# Tuning a helical minibinder against a response regulator receiver protein

The target is a response regulator receiver protein from Sphingobacterium, or possibly one domain of it. The site pairs one face of a helix with a neighbouring loop and the start of the helix that follows. The binder is a helical minibinder of 80 residues.

Target sequence: MDAKKVIVCDDDRHILEVLKLIVEFSGAEVLVEDDSAKLFGRLNEDRPDLLIIDLWMPNLSGQEIISKIRMDDKMKNMYILCLSASDDGEEVAMRAGANQFLPKPFEMTDILQIIENNCRNIRASA

Starting binder sequence: MEELLRKLAALDERMFEKLPPEIQAKAERIRERFEAMVESNGSVEEMRRYAARQMRNKPLKHFAYIQLVYKRQLQRQRQQ

Predicted complex (target, then binder):
């Protein structure tokens, strides 16, 4: 069984719990990370099909992490969905290299559709 | 599909129970407002805007967010 893998990074544990439920409902395997400083190491160990990442986090911001991913030859093509409640979050996220942006509070169906699209694209290229 | 609604209902109940009693009355009004929006087929934008406003009240932030996710899923199921 080729379950898709999603990593979710947000320092808000309650938001992580909701995202975990949504991702699990899609059938994807989910790993959650509440500490942005640990995220890059986790990405090297457990490359996801989709990274869902919050823009504002202590230690390393989502902007900084996305930029580092895009500069890494092994990870630069990773599909990244960025979340934020900030007024300029979309501009910041897309400039850093995110593939999509969703404002908080987000719609569950938008998350499900993004996961489905990534599963379909990967299967089609095989 | 029924599984997701069951898990959201359990999360709603767990989050409500964690609220201080003096906050629970406000939480019930939030729940009632979302229920009314589901019954009246309220727009996604109306529900999102209401949730965002309630999330500014810090003790209710997460409860209001759970209400949005849960009640939107209920609304979607009823429209099928």
């Amino acid at each position: 069984m080729d379950a898709k893998k999603v990593i979710v990074c947000d320092d808000d544990r309650h938001i992580l719990e909701v995202l975990k439920l949504i991702v699990e409902f899609s059938g994807a395997e989910v790993l959650v990370e509440d500490d942005s400083a640990k995220l890059f190491g986790r990405l090297n160990e457990d490359r996801p099909d989709l990274l869902i990442i919050d823009l504002w986090m202590p230690n390393l911001s989502g902007q900084e992490i996305i930029s580092k991913i895009r500069m890494d030859d092994k990870m630069k093509n990773m599909y990244i969905l960025c979340l934020s409640a900030s007024d300029d979050g979309e501009e910041v996220a897309m400039r850093a290299g995110a593939n999509q942006f969703l404002p908080k509070p987000f719609e569950m169906t938008d998350i499900l559709q993004i996961i489905e699209n990534n599963c379909r694209n990967i299967r089609a290229s095989a | 599909m029924e599984e997701l609604l069951r898990k959201l209902a359990a999360l709603d109940e767990r989050m409500f129970e964690k609220l201080p009693p003096e906050i629970q009355a406000k939480a019930e009004r939030i729940r009632e407002r979302f229920e009314a929006m589901v019954e009246s087929n309220g727009s996604v934008e109306e529900m999102r805007r209401y949730a965002a406003r309630q999330m500014r009240n810090k003790p209710l932030k997460h409860f209001a967010y759970i209400q949005l996710v849960y009640k939107r899923q209920l609304q979607r199921q009823r429209q099928q």

The target's helical face runs from His14 to Phe25, and its loop carries Pro105, Phe106 and Glu107, leading into Met108 and Thr109. Binder helix 1 lies along the helical face, helix 3 meets the loop, and helix 4 spans both.

All structures and binding outcomes here are computed predictions, not measurements. Each candidate mutates the best design so far and is compared with it, and only improvements are carried forward.

## The helical face and the periphery

The first candidate changes binder Arg14, which forms a salt bridge with target Glu17, to Leu. Predicted binding is impaired, and the binder has no reliable placement. Leucine cannot pair with a carboxylate, so a polar anchor has probably been lost.

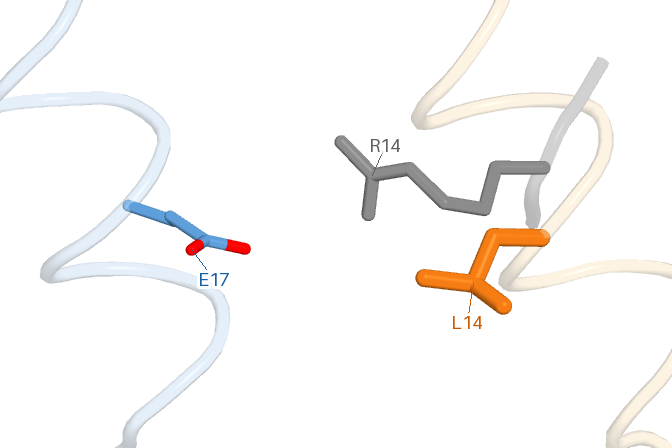
Arg14 to Leu beside target Glu17, with the old side chain in gray, the new one in orange and the target's residues in blue. The close-ups each come from a single predicted structure, whose polar contacts are dashed; the discussion ignores those that don't recur across predictions.

Binder Lys71 has no consistent partner on the target. When Lys71 to Tyr is introduced, predicted binding weakens. The complex becomes uncertain, for reasons the contacts do not reveal.

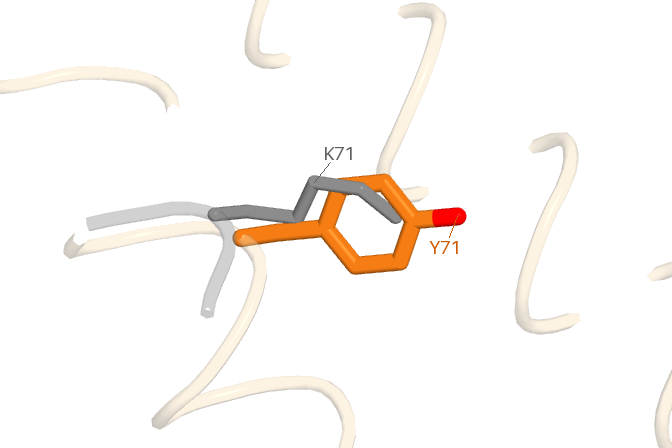
Lys71 to Tyr, with no target residue near enough to draw.

Next come Leu11 to Ile and Arg48 to Asn. Leu11 grazes target Glu17, Val18 and Leu21, while Arg48 rests on target Pro105 and hydrogen bonds to its backbone. Predicted affinity comes out behind, with no dependable binding mode. Asparagine may be too short to reach that backbone, but either mutation could be responsible.

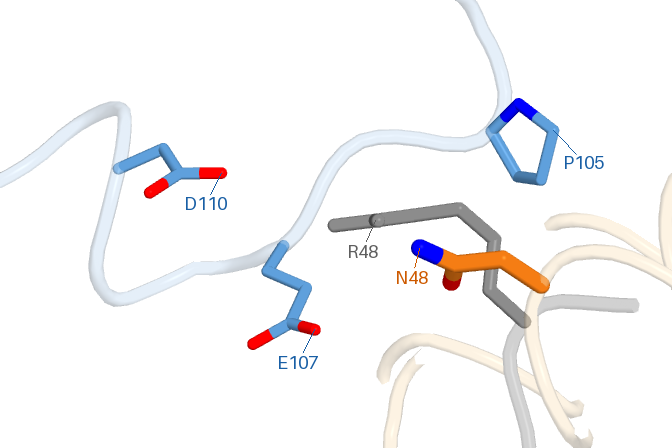
Arg48 to Asn near target Pro105, Glu107 and Asp110.

## The hydrophobic centre

Binder Leu68 touches only target Pro105. With Leu68 to Phe, the modelled complex is greatly stabilized, and this becomes the best design so far. The ring covers target Pro105, Phe106 and Glu107, suggesting that this loop rewards a broad nonpolar surface. Elsewhere, binder Met1, Leu11 and Arg48 gain contacts with target Met108, Glu17 and Pro103, respectively, while binder Val69 leaves target Val18.

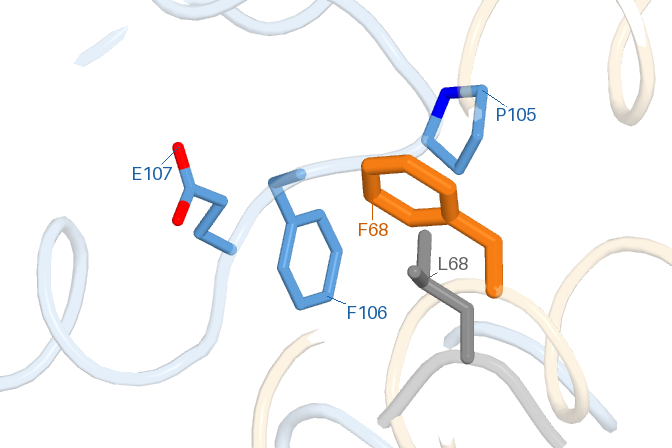
Leu68 to Phe against target Pro105, Phe106 and Glu107.

One candidate combines Leu8 to Ile, Arg14 to Phe, Val69 to Glu and Gln73 to Met. Arg14 pairs with target Glu17, and the others lie against target Met108. Predicted binding is severely impaired, and no clear arrangement emerges. Losing the salt bridge and placing a carboxylate in a greasy patch are both plausible causes, inseparable here.

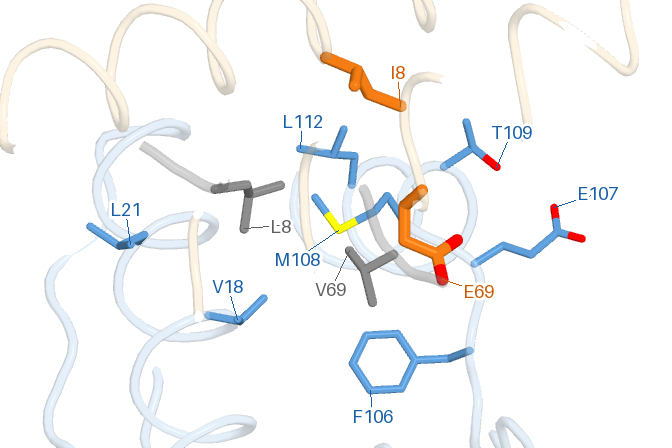
Val69 to Glu and Leu8 to Ile, with target residues including Val18, Leu21, Phe106 and Met108.

## Around target His14 and Asp12

Binder Leu11 now leans on target Glu17. Introducing Leu11 to Tyr leaves predicted binding essentially unchanged, so leucine stays. Tyrosine keeps that contact and hydrogen bonds to target His14, but binder Arg14 loses its salt bridge. One polar link seems to be traded for another.

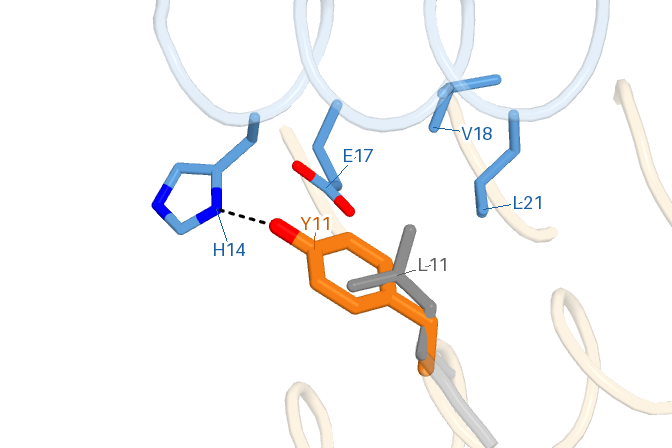
Leu11 to Tyr beside target His14, Glu17, Val18 and Leu21.

Leu5 to Tyr comes with Lys61 to His. Leu5 brushes target Met108, and Lys61 forms a salt bridge with target Asp12. Computed affinity falls behind. Tyr5 settles against Met108, and His61 hydrogen bonds to target Asp12 and Lys104, yet the salt bridges from binder positions 61 and 14 disappear. The new contacts may not repay those losses.

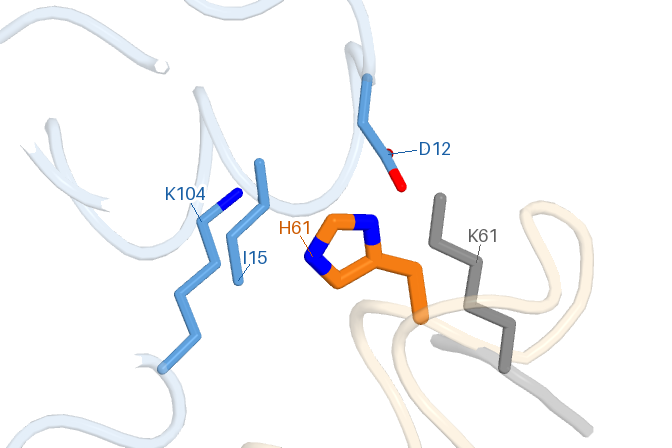
Lys61 to His among target Asp12, Ile15 and Lys104.

## The target loop and its flanks

Binder Arg76 pairs with target Glu107 and lies against target Thr109. With Arg76 to Met, the modelled complex is destabilized. Methionine retains the Thr109 contact but apparently offers nothing to offset the missing charge pair.

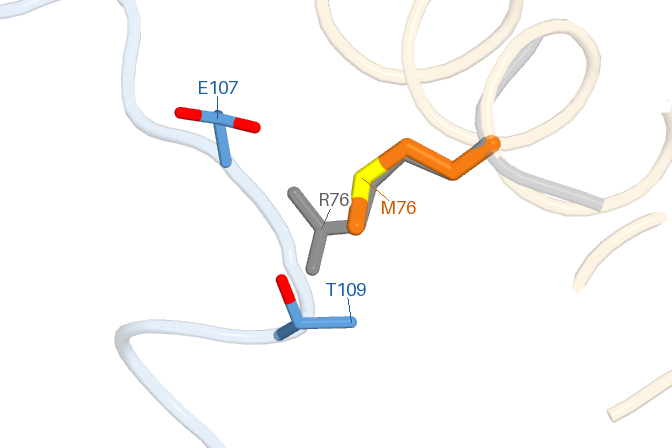
Arg76 to Met beside target Glu107 and Thr109.

Under Arg76 to Asn, which replaces the same arginine, predicted binding is impaired. Asparagine scarcely reaches either partner, and binder Arg72 no longer lies snugly against Glu107. A short polar group seems unable to span this gap.

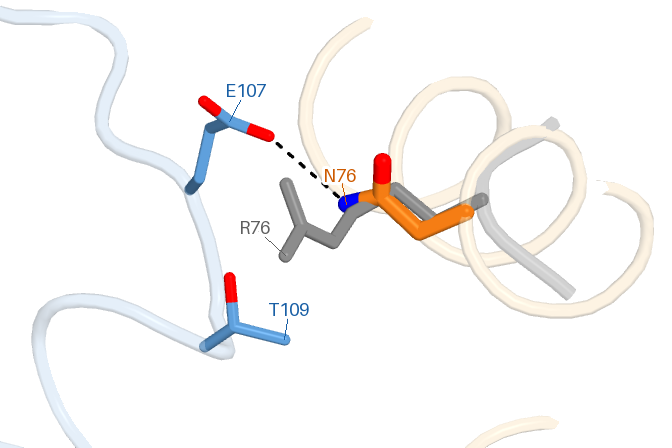
Arg76 to Asn beside target Glu107 and Thr109.

Ala52 to Arg is paired with Tyr65 to Leu. Ala52 has no persistent contact at this stage, while Tyr65 touches target Ile15, Lys104, Pro105 and Phe106. Predicted binding improves, and both mutations are carried forward. Arg52 hydrogen bonds to the backbone of target Ala85 and Lys104 and forms a salt bridge with target Asp87, while Leu65 keeps the tyrosine's partners except Lys104. The arginine's polar network is an attractive explanation, although neither mutation is tested alone.

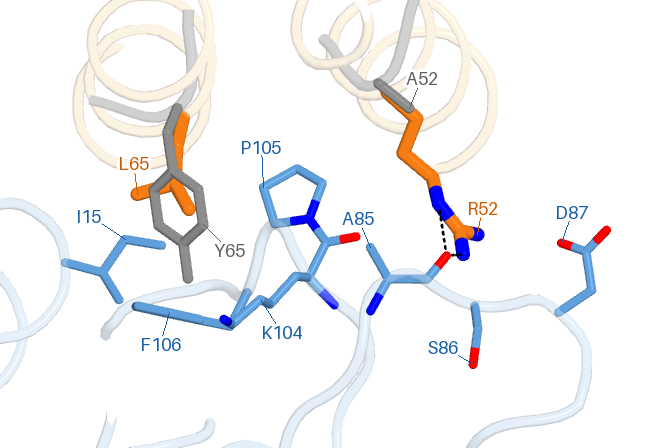
Tyr65 to Leu and Ala52 to Arg, with target residues including Ile15, Ala85, Asp87, Lys104 and Pro105.

Binder Arg72 lies along target Glu107 and pairs with its charge. The predicted affinity of the Arg72 to Ala variant comes out about even, and arginine stays. Alanine hardly touches the glutamate, so this bridge looks dispensable, perhaps because binder Arg76 also engages it.

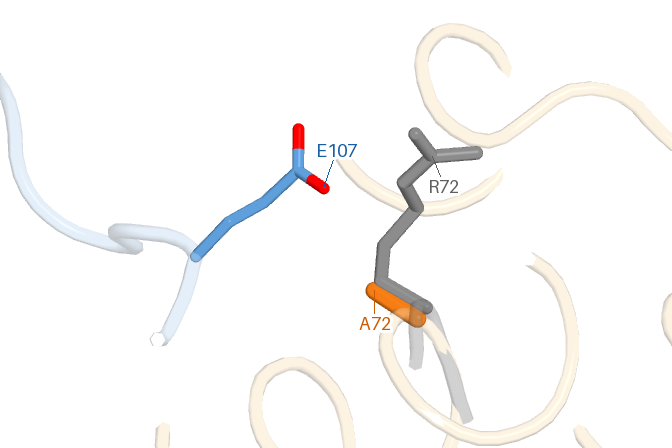
Arg72 to Ala beside target Glu107.

The next candidate has Phe68 to Ile and Arg76 to Lys. Phe68 covers target Pro105 through Glu107, and Arg76 bonds to target Glu107 and Thr109. The modelled complex is strongly destabilized. Ile68 only skims the loop, while Lys76 keeps a hydrogen bond to Thr109 but loses the salt bridge. Both losses may contribute.

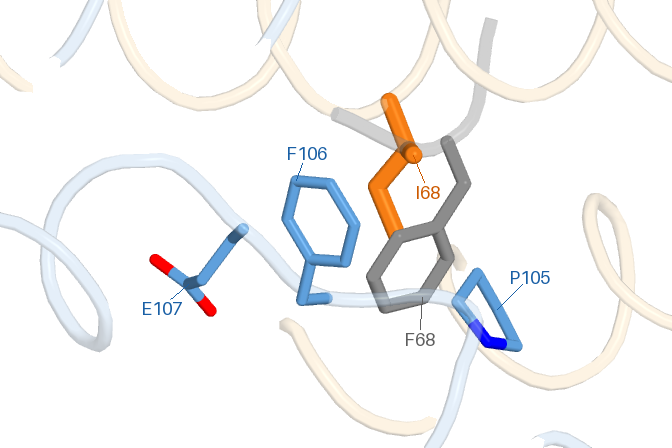
Phe68 to Ile against target Pro105, Phe106 and Glu107.

Arg52 to Trp with Phe68 to Val replaces the arginine that bonds to target Ala85, Asp87 and Lys104, along with the ring on the loop. Predicted binding is severely impaired. Trp52 merely grazes target Pro105, and Val68 holds no lasting contact. Presumably tryptophan cannot reproduce the polar network, and valine is too small to reach the loop.

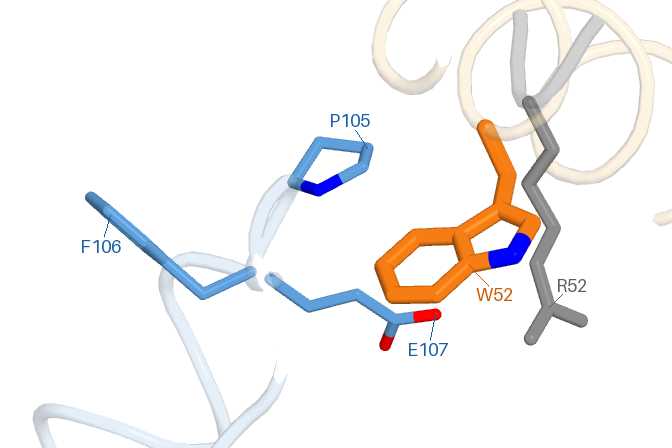
Arg52 to Trp, with the old binder laid onto the new pose, near target Pro105, Phe106 and Glu107.

Another candidate combines Lys7 to Thr, Arg52 to Met, Leu65 to Thr and Arg76 to Leu. Lys7 touches target Leu21, Leu65 touches target Ile15, Pro105 and Phe106, and the arginines hold target Asp87 and Glu107. Predicted binding weakens greatly. Thr7 still meets Leu21, but Thr65 keeps only Ile15, and Met52 and Leu76 make just glancing contact. The grip on the loop probably loosens at several points together.

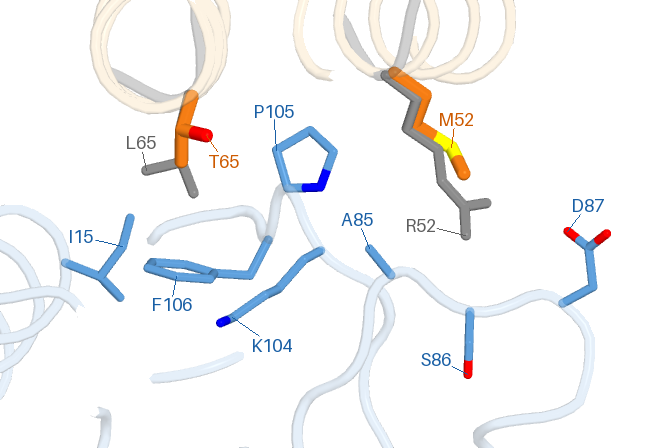
Arg52 to Met and Leu65 to Thr, with target residues including Ile15, Ala85, Asp87, Pro105 and Phe106.

## Along binder helix 1

Lys7 to Gly and Leu11 to Tyr alter residues resting on target Leu21 and Glu17, respectively. Predicted affinity comes out far behind, and the binder's position is uncertain. Since Tyr11 alone was tolerated in an earlier design, suspicion falls on glycine, which removes a side chain and tends to destabilize helices.

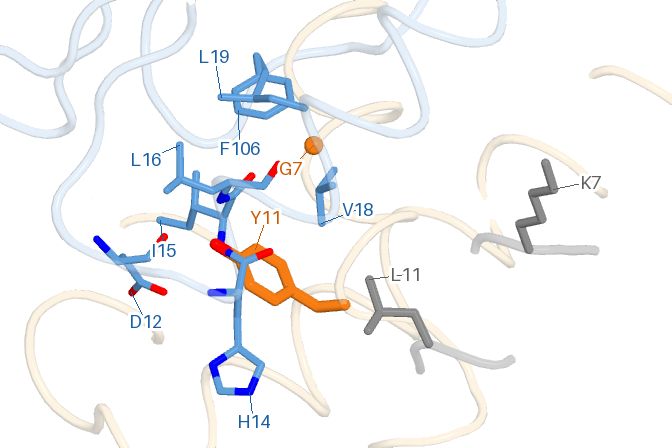
Leu11 to Tyr and Lys7 to Gly, laid onto the earlier design's pose, with target residues including His14, Ile15 and Val18.

Binder Arg14 still pairs with target Glu17. With Arg14 to Ser, the modelled complex is greatly destabilized and has no trustworthy geometry. As with leucine, the likely cost is removing the salt bridge without supplying another anchor.

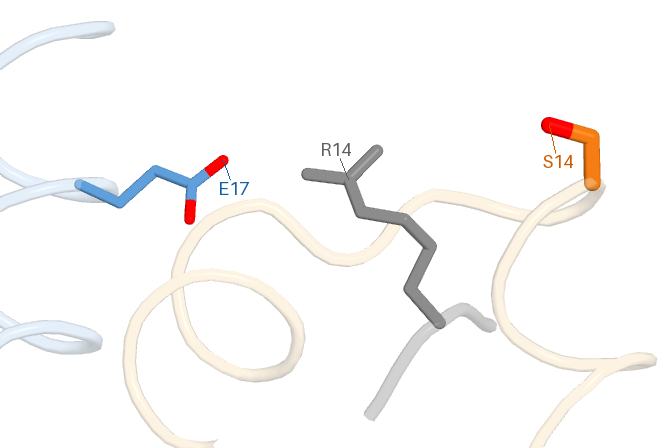
Arg14 to Ser, laid onto the earlier design's pose, beside target Glu17.

## Along binder helix 4

Binder Arg76 bridges to target Glu107 and hydrogen bonds to target Thr109. Under Arg76 to Tyr, predicted binding is roughly preserved, and arginine is retained. Tyrosine lies against Thr109, and binder Leu8 gains contact with target Met108. The charge is thus not essential in this design, perhaps because a broad ring can compensate.

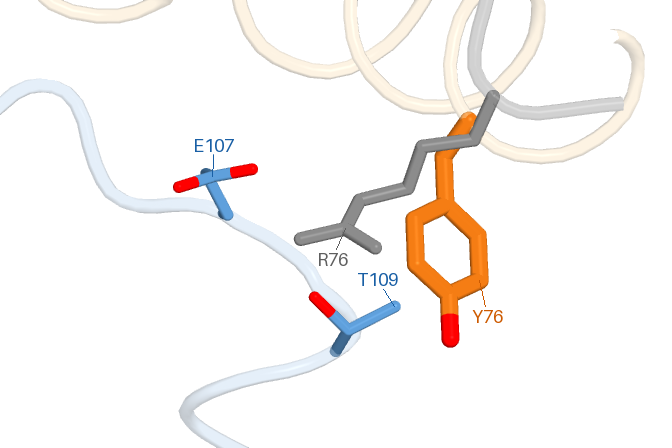
Arg76 to Tyr beside target Glu107 and Thr109.

Binder Val69 nestles against target Phe106 and Met108. When Val69 to Lys is introduced, predicted binding weakens sharply. Lysine keeps both partners and adds target Val18, but binder Met1 and Met55 lose contacts. Burying a charge among nonpolar residues probably costs more than the added contact returns.

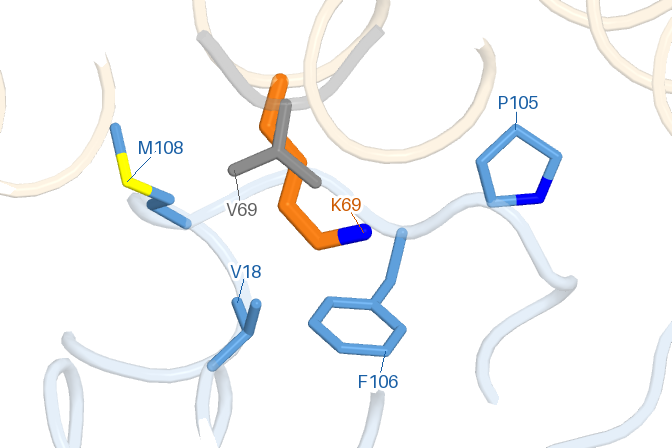
Val69 to Lys among target Val18, Pro105, Phe106 and Met108.

## The helical face and the binder's scaffold

Leu11 to Tyr now comes with Ala27 to Val, Arg29 to Ala and Tyr70 to Ile. Leu11 touches target Glu17, while the others have no regular target partner. Predicted affinity comes out ahead, and all four are kept. Tyr11 again hydrogen bonds to target His14 as binder Arg14 loses its bridge. Binder Leu4, Leu8 and Leu65 gain contacts with target Ile22, Leu21 and Val18, respectively. Because Tyr11 alone was neutral earlier, the other mutations, still off the interface, may help by adjusting the helices, but the contacts cannot settle this.

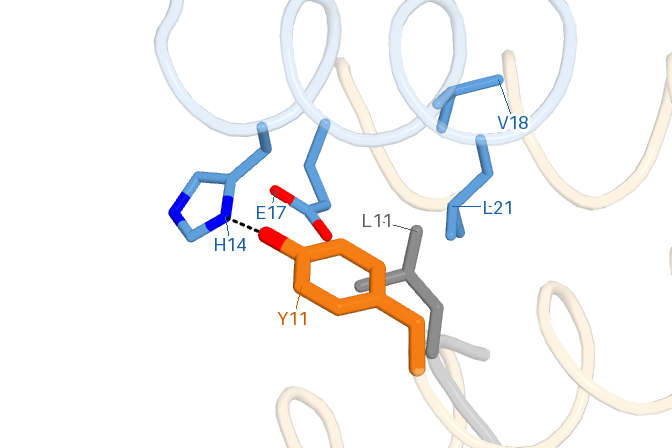
Leu11 to Tyr beside target His14, Glu17, Val18 and Leu21.

## The interface as a whole

That candidate is the best overall, with a confidently modelled interface and far better predicted binding than the start. It carries Leu11 to Tyr, Ala27 to Val, Arg29 to Ala, Ala52 to Arg, Tyr65 to Leu, Leu68 to Phe and Tyr70 to Ile.

Final binder sequence: MEELLRKLAAYDERMFEKLPPEIQAKVEAIRERFEAMVESNGSVEEMRRYARRQMRNKPLKHFALIQFVIKRQLQRQRQQ

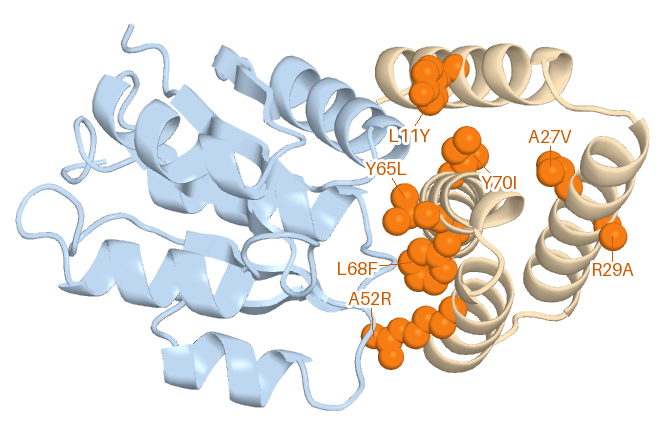
The final complex, with the target in pale blue, the binder in pale orange and side chains that differ from the start as orange spheres.

The predictions most clearly favor phenylalanine at binder position 68, spread across target Pro105, Phe106 and Glu107. Beside it they favor nonpolar side chains such as binder Leu65 and Val69, while binder Leu4 and Leu8 cover the target's helical face. Around this centre they favor long polar anchors: binder Arg52 reaching target Asp87 and nearby backbone, binder Arg48 at target Pro105, and either binder Arg14 paired with target Glu17 or binder Tyr11 bonded to target His14. Support for positions 48, 52 and 65 comes only from combined mutations.

Binder position 76 accepts arginine or tyrosine, and position 72 tolerates alanine. The predictions disfavor a charge at 69, methionine or asparagine at 76, tyrosine at 71, and removing Arg14 with no substitute anchor. Smaller aliphatic side chains at 68 and glycine at 7 are probably best avoided too.